The target is a polymerase nucleotidyl transferase domain-containing protein from Bacteroidota, or possibly one domain of it. Its site brings together the N-terminal helix and nearby strands, mixing charged and hydrophobic side chains.

Target sequence: MSKKEQILQLIKKVVDKNAPDSEVYLYGSQARGNAKKLSDWDLLILLNSANVSFDFETKFMDEFYELELKTGEIFSPLIYSKNDWNSNYSITPLYENIQKEGIRLK

The binder is an antibody Fv, numbered sequentially along each chain.

Starting sequence: VH: QITLKESGPTLVKPTQTLTLTCTVSGFSLTEYGVNWIRQPPGKALEWLGVIYDEGETNYNAAFMSRLTITKDNSKNQVVLTMNNMDPVDTATYYCARGLGVFSPNVLAYWGQGTLVTVSS VL: DIQMTQSPSSLSASVGDRVTITCKASQDIDFKLAWYQQKPGKAPKLLIYDASNRHTGVPDRFSGSGYGTDFTFTISSLQPEDIATYFCQQSFLGLATFGQGTKLEIK

Backbone model:
Amino acid sequence: MSKKEQILQLIKKVVDKNAPDSEVYLYGSQARGNAKKLSDWDLLILLNSANVSFDFETKFMDEFYELELKTGEIFSPLIYSKNDWNSNYSITPLYENIQKEGIRLK
Amino acid sequence: QITLKESGPTLVKPTQTLTLTCTVSGFSLTEYGVNWIRQPPGKALEWLGVIYDEGETNYNAAFMSRLTITKDNSKNQVVLTMNNMDPVDTATYYCARGLGVFSPNVLAYWGQGTLVTVSS
Amino acid sequence: DIQMTQSPSSLSASVGDRVTITCKASQDIDFKLAWYQQKPGKAPKLLIYDASNRHTGVPDRFSGSGYGTDFTFTISSLQPEDIATYFCQQSFLGLATFGQGTKLEIK
């Protein structure tokens, strides 16, 4: 696997551990293929559950922080329920950009 | 605009070493990986390996003992070297670029292929 | 390692028919499956990637679906120019493995 593919596998491990039934998309400069040094890995994580608890989100952020320390990469995860994302966010520029350029990881 | 072209066609004798050069244009070898694939006459496609943008390689386990892929980024060249050729290695050999930086083994752009014949 | 089995090995159909080809992976590959068309004497052409995404310029009659181990490729209305051999290919974890191919002929 390429270095970028190896980073994606580590991201998938964190997500599979915490939310095995989720959908995950990479977006932003990494997805476009024009990322610079120290560019964030912008991640959209869509949960099947109706609600995202503070404790659950904090656990995710802590594990991504540990992954940042291990890899030297910068991660920017966004976590929503899938229903909330598709119902309330479909009119946003972010939603449109992810539809155009997002890369599905799981 | 994106092109890949294999050298050849090539005739080699059994036990000899095959060397094929893939010349690329329309993209940088520092940004995209290049794969080698072969197809024996009338048979299925066989993936041989890939050299990534950062220079690391990954090979099909069936060929890794006699296969080397190298590149020269400044010359836009990727080189396949395969030792100890046998008549069963007779095939059309292709080089191909991946679809994107996260899909280096999804083969979106192919060369025309080059026939390699291994016979006495 | 990962083996890919296509069914059927050959297929004959009429113009306008719906054609279905299946591909089975020996282990879970998520959605990391591509479909290629190869016409006689030509290099393969990428049609579908990530199980269901059409590559740029690929006609709407070509589609794919599946997840895990079982994948399906469909031509909704067969055209004369669709005579080819079709290959599935997994790209899970930095490897690539092709199926044995399906030769499609028109009656």
């Amino acid at each position: 696997m390429s270095k970028k593919e190896q980073i994606l596998q580590l991201i998938k491990k964190v997500v599979d551990k915490n939310a095995p039934d989720s959908e995950v998309y990479l977006y932003g400069s990494q997805a476009r293929g024009n990322a610079k040094k120290l560019s964030d890995w912008d991640l959209l994580i869509l949960l099947n559950s109706a609600n995202v608890s503070f404790d659950f989100e904090t656990k995710f952020m802590d594990e991504f922080y540990e992954l940042e320390l291990k890899t030297g990469e910068i991660f920017s995860p966004l976590i929503y329920s899938k229903n909330d994302w598709n119902s309330n966010y479909s009119i946003t520029p972010l939603y449109e950009n992810i539809q155009k350029e997002g890369i599905r990881l799981k | 605009q994106i092109t890949l072209k294999e050298s050849g066609p090539t005739l080699v004798k059994p036990t000899q070493t095959l060397t094929l050069t893939c010349t690329v244009s329309g993209f940088s070898l520092t940004e995209y990986g290049v794969n080698w694939i072969r197809q024996p006459p009338g048979k299925a496609l066989e993936w041989l390996g890939v050299i990534y943008d950062e220079g690391e390689t990954n090979y099909n386990a069936a060929f890794m003992s006699r296969l080397t892929i190298t590149k020269d980024n400044s010359k836009n060249q990727v080189v396949l070297t395969m030792n100890n050729m046998d008549p069963v290695d007779t095939a059309t050999y292709y080089c191909a670029r991946g679809l994107g930086v996260f899909s280096p083994n999804v083969l979106a752009y192919w060369g025309q292929g080059t026939l390699v014949t291994v016979s006495s | 390692d990962i083996q890919m089995t296509q069914s059927p090995s050959s297929l004959s159909a009429s113009v306008g028919d719906r054609v279905t080809i299946t591909c089975k992976a020996s282990q879970d590959i998520d959605f990391k499956l591509a479909w290629y068309q190869q016409k006689p004497g030509k290099a393969p052409k990428l049609l579908i990637y990530d199980a269901s995404n059409r590559h740029t310029g690929v006609p709407d009659r070509f589609s794919g679906s599946g997840y895990g181990t079982d994948f399906t490729f469909t031509i909704s209305s067969l055209q004369p120019e669709d005579i080819a051999t079709y290959f599935c290919q997994q790209s899970f974890l930095g490897l690539a493995t092709f199926g044995q191919g399906t030769k499609l002929e028109i009656k």

All structures and binding effects described here are predicted by computation, and none is measured.

## Design 1: light-chain Gly94 to Met

After light-chain Gly94 is changed to Met, the binder is expected to lose affinity relative to the start. This CDR-L3 edit adds a long hydrophobic side chain where there was none. Neither version has a reliable placement on the target, so contacts cannot explain the loss. The start remains the current lead.

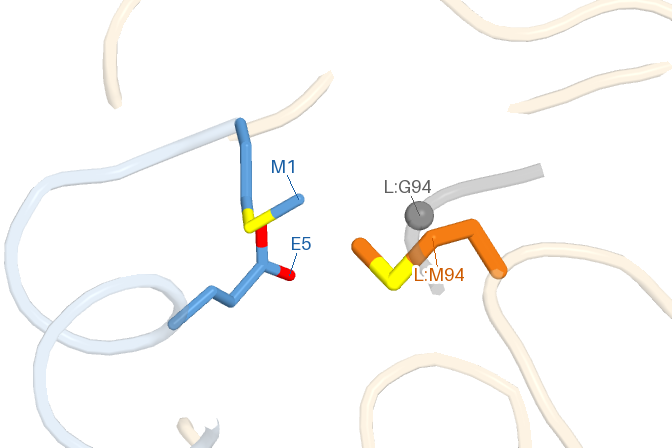
Light-chain Gly94 to Met near target Met1 and Glu5, with the old side chain gray, the new one orange and target residues blue. Each close-up shows one of several predicted models, with close polar atoms joined by dashes; the discussion ignores those that don't recur across predictions.

## Design 2: heavy-chain Phe102 to Met

Where heavy-chain Phe102 becomes Met, predicted affinity slips, and the edit is dropped. This CDR-H3 position stays hydrophobic but trades a flat ring for a flexible chain. The ring may matter, though both complexes are too uncertain to show how.

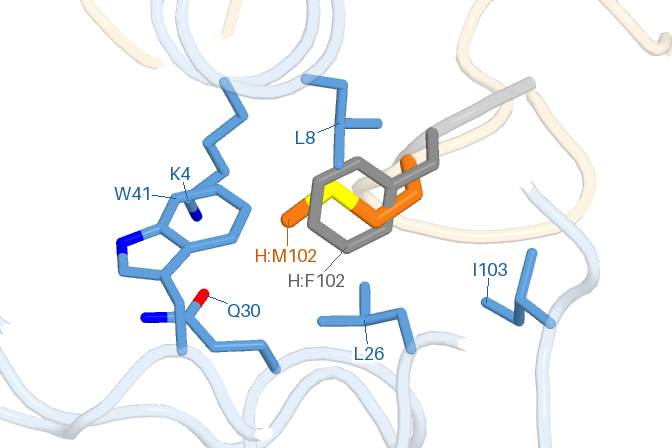
Heavy-chain Phe102 to Met, with target Lys4, Leu8, Leu26, Gln30, Trp41 and Ile103.

## Design 3: light-chain Gly94 to Ala

The thing to know about light-chain Gly94 to Ala is that it weakens the modelled interaction. Again there are no dependable contacts to read. Since both a methyl group and the longer Met fare worse, the loop may need the backbone freedom of glycine, which stays.

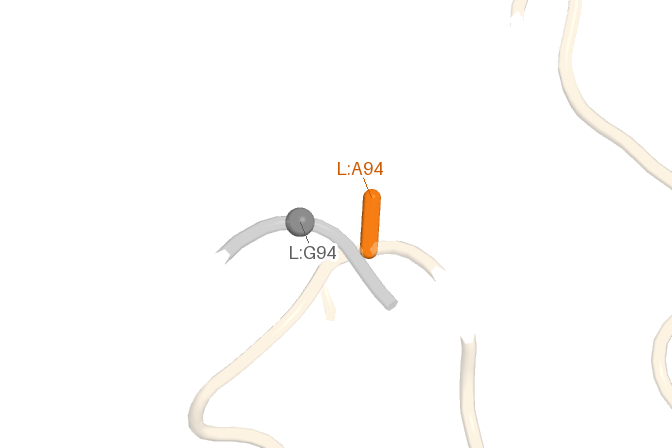
Light-chain Gly94 to Ala, with the old binder laid onto the new pose and no target residue close enough to draw.

## Design 4: heavy-chain Glu54 to Gly

The heavy-chain Glu54 to Gly variant is predicted to be affinity-lowering. The edit removes a negative charge from CDR-H2 and loosens its backbone. With the binding geometry unsettled, we cannot tell which matters. Glu54 is retained.

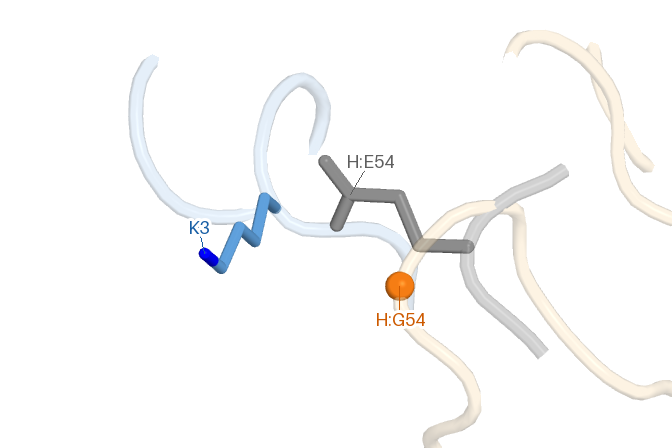
Heavy-chain Glu54 to Gly beside target Lys3.

## Design 5: light-chain Phe31 to Tyr

From what the model says, light-chain Phe31 to Tyr likely has little effect on binding. An added hydroxyl on this CDR-L1 ring seems tolerated, although neither version docks convincingly. The current lead keeps Phe.

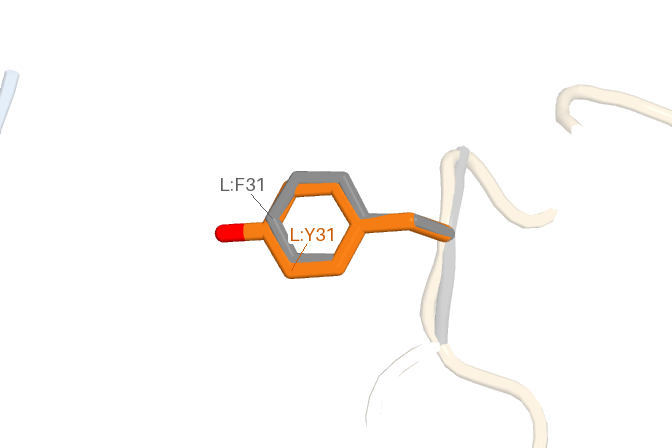
Light-chain Phe31 to Tyr, with the old binder laid onto the new pose and no target residue near enough to show.

## Design 6: light-chain Phe31 to Trp

After light-chain Phe31 is changed to Trp, the binder shows lower computed affinity than the current lead, so the edit is discarded. Because Tyr is tolerated, the larger double ring may be too bulky, but there are no trustworthy contacts to confirm this.

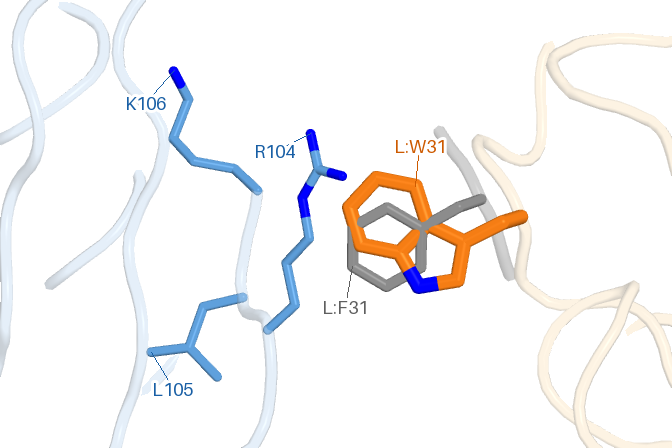
Light-chain Phe31 to Trp, with target Arg104, Leu105 and Lys106.

## Design 7: light-chain Asn53 to Arg

Where light-chain Asn53 becomes Arg, predicted affinity climbs, and this design becomes the current lead. A short neutral amide in CDR-L2 gives way to a long, positive side chain. The previously uncertain complex is now defined well enough to read contacts. Yet Arg53 itself makes no consistent contact with the target here, so the reason for the gain is unclear.

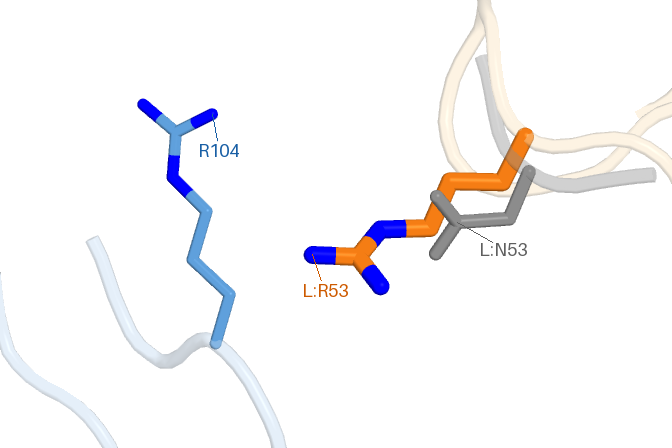
Light-chain Asn53 to Arg near target Arg104.

## Design 8: heavy-chain Tyr52 to Asn

The point about heavy-chain Tyr52 to Asn is that it greatly weakens the predicted interaction. In the current lead, this CDR-H2 tyrosine lies against target Met1 and Ser2 and hydrogen-bonds to the Met1 backbone. With Asn, the binder has no reliable placement. Asn can also form hydrogen bonds, but probably lacks the reach and packing surface needed here. Tyr52 stays.

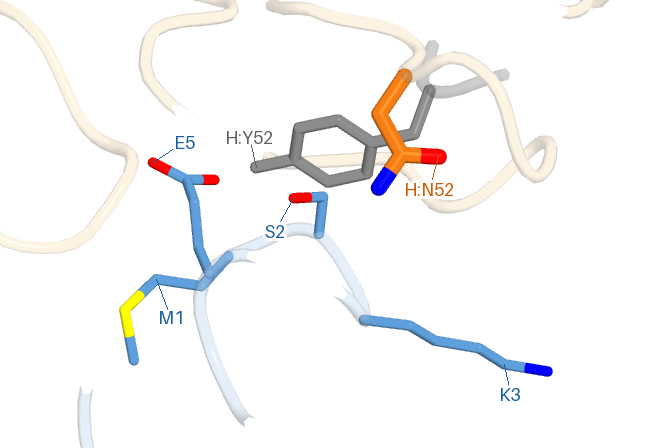
Heavy-chain Tyr52 to Asn, laid onto the earlier design's pose, with target Met1, Ser2, Lys3 and Glu5.

## Design 9: heavy-chain Phe102 to Lys

The heavy-chain Phe102 to Lys variant is computed to be strongly affinity-lowering and is set aside. In the current lead, the ring nestles among target Lys4, Leu8, Leu26, Gln30, Trp41 and Ile103, a largely hydrophobic pocket. With Lys, the complex becomes uncertain. Burying a charge there is probably costly, and the earlier loss with Met suggests that being nonpolar is not sufficient either.

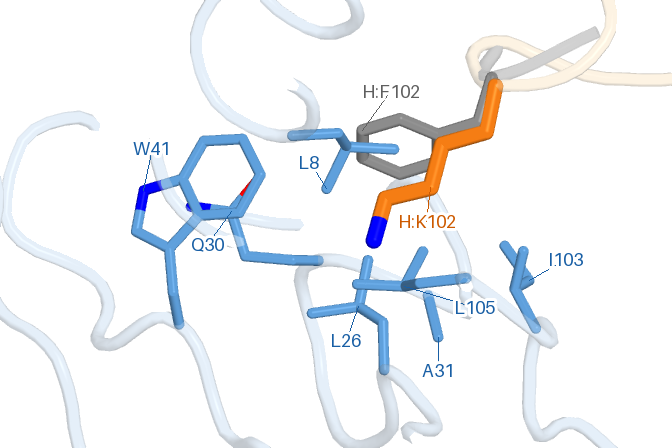
Heavy-chain Phe102 to Lys, laid onto the earlier design's pose, with target residues including Leu8, Leu26, Trp41 and Ile103.

## Design 10: light-chain Asp30 to Glu

According to the model, light-chain Asp30 to Glu likely enhances binding. In CDR-L1, Asp only grazes Lys12 on the target's helix, whereas Glu forms a salt bridge with it. The charge is unchanged, so the extra methylene group presumably supplies the missing reach. Glu30 joins light-chain Arg53 in the current lead.

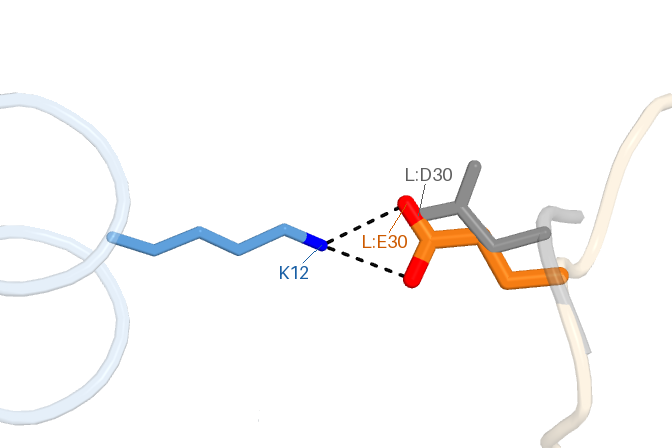
Light-chain Asp30 to Glu beside target Lys12.

## Design 11: heavy-chain Pro104 to Asp

After heavy-chain Pro104 is changed to Asp, the binder is expected to show a large loss in affinity. Proline rests against target Glu5, while the Asp variant finds no dependable position on the target. Asp may repel that glutamate, and losing the proline ring may also loosen CDR-H3. This design cannot separate the two explanations. Pro104 is kept.

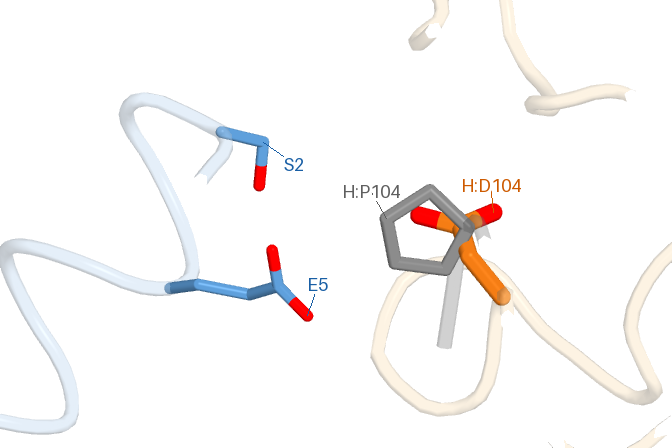
Heavy-chain Pro104 to Asp, with target Ser2 and Glu5.

## Design 12: heavy-chain Ser103 to Tyr

Where heavy-chain Ser103 becomes Tyr, modelled affinity climbs sharply. The small serine in CDR-H3 has no lasting contact with the target, but tyrosine packs against the target's strand residue Ile103. Heavy-chain Phe102 already touches this isoleucine, so a second ring plausibly extends the same hydrophobic patch. The edit is carried into the current lead.

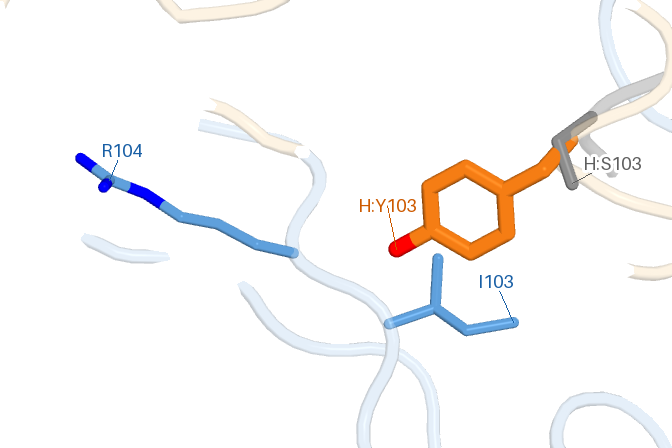
Heavy-chain Ser103 to Tyr, with target Ile103 and Arg104.

## Design 13: heavy-chain Tyr103 to Val

The thing to know about heavy-chain Tyr103 to Val is that it severely weakens the computed interaction. Packing against target Ile103 disappears, and Val finds no steady replacement. Polar Ser and nonpolar Val both fall short, suggesting that this position needs reach and a broad surface. Tyr remains.

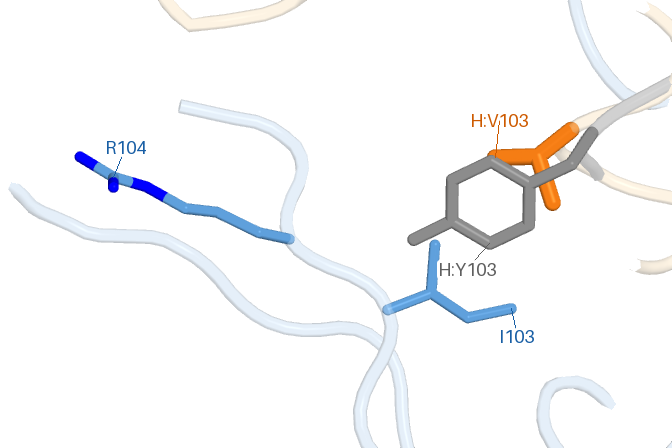
Heavy-chain Tyr103 to Val, with target Ile103 and Arg104.

## Design 14: heavy-chain Phe102 to Ile

The heavy-chain Phe102 to Ile variant is predicted to lower affinity steeply, and is not kept. Ile preserves contacts with target Lys4, Leu8 and Ile103 but loses Leu26 and Trp41. The shorter, branched side chain apparently fills only part of the pocket. Taken with Met and Lys, this points to a preference for the size and flat shape of Phe.

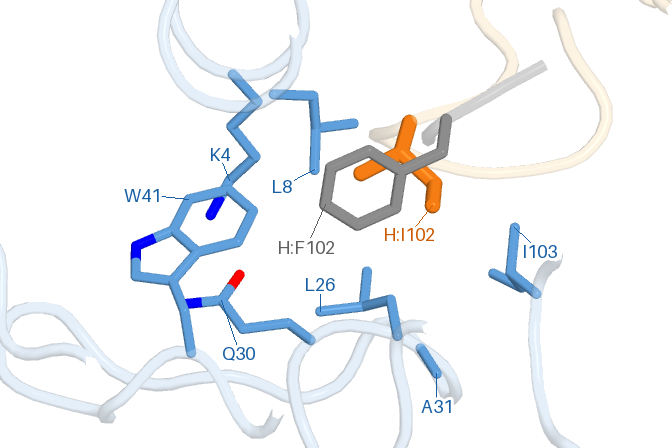
Heavy-chain Phe102 to Ile, with target residues including Lys4, Leu8, Leu26, Trp41 and Ile103.

## Design 15: heavy-chain Ala108 to Glu

From what the model says, heavy-chain Ala108 to Glu likely leaves binding about the same. Neither side chain at this CDR-H3 position consistently meets the target. A hydrogen bond appears elsewhere, between the heavy-chain Val101 backbone and target Ser2, but brings no clear overall benefit. The current lead stands.

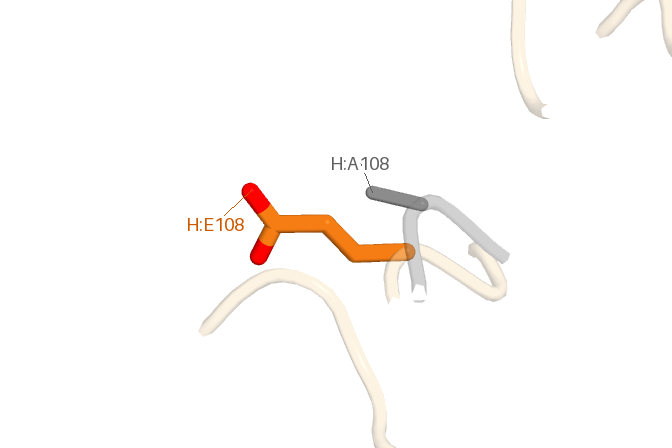
Heavy-chain Ala108 to Glu, with no target residue close enough to draw.

## What the target wants

The best overall is Design 12, carrying light-chain Asn53 to Arg, light-chain Asp30 to Glu and heavy-chain Ser103 to Tyr. Its predicted binding is far better than that of the start, with moderate confidence in the modelled interface.

Final sequence: VH: QITLKESGPTLVKPTQTLTLTCTVSGFSLTEYGVNWIRQPPGKALEWLGVIYDEGETNYNAAFMSRLTITKDNSKNQVVLTMNNMDPVDTATYYCARGLGVFYPNVLAYWGQGTLVTVSS VL: DIQMTQSPSSLSASVGDRVTITCKASQDIEFKLAWYQQKPGKAPKLLIYDASRRHTGVPDRFSGSGYGTDFTFTISSLQPEDIATYFCQQSFLGLATFGQGTKLEIK

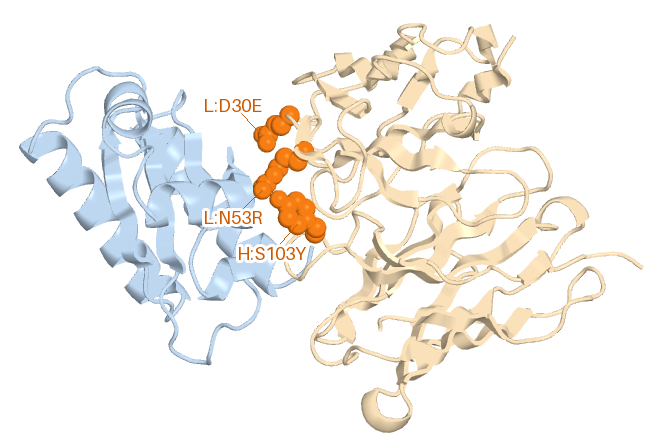
The whole final complex, with the target pale blue, the binder pale orange and side chains that differ from the start as orange spheres.

The predictions favor an interface built around two aromatic rings in heavy-chain CDR-H3: Phe102 in the pocket lined by target Leu8, Leu26, Trp41 and Ile103, and Tyr103 against that same isoleucine. Flanking them, heavy-chain Val101 and Pro104 rest on target Lys4 and Glu5. At the target's N-terminus, the predictions favor heavy-chain Tyr52 and Glu54, which hydrogen-bond to the backbones of target Met1 and Lys3.

On the light chain, they favor an acid at position 30 long enough to reach target Lys12, and Phe or Tyr at 31, where Phe lies along target Arg104, Leu105 and Lys106. Light-chain Arg53 is also preferred and hydrogen-bonds to the backbone of target Gly102 in the final model, although that bond is not evident when the edit is first made. Light-chain Leu93, never varied, touches target Met1 and Gln9.

The predictions argue against shortening the heavy-chain side chains at 52, 54, 102 or 103, placing Lys at heavy-chain 102 or Asp at 104, enlarging light-chain Phe31 to Trp, or adding a side chain to light-chain Gly94.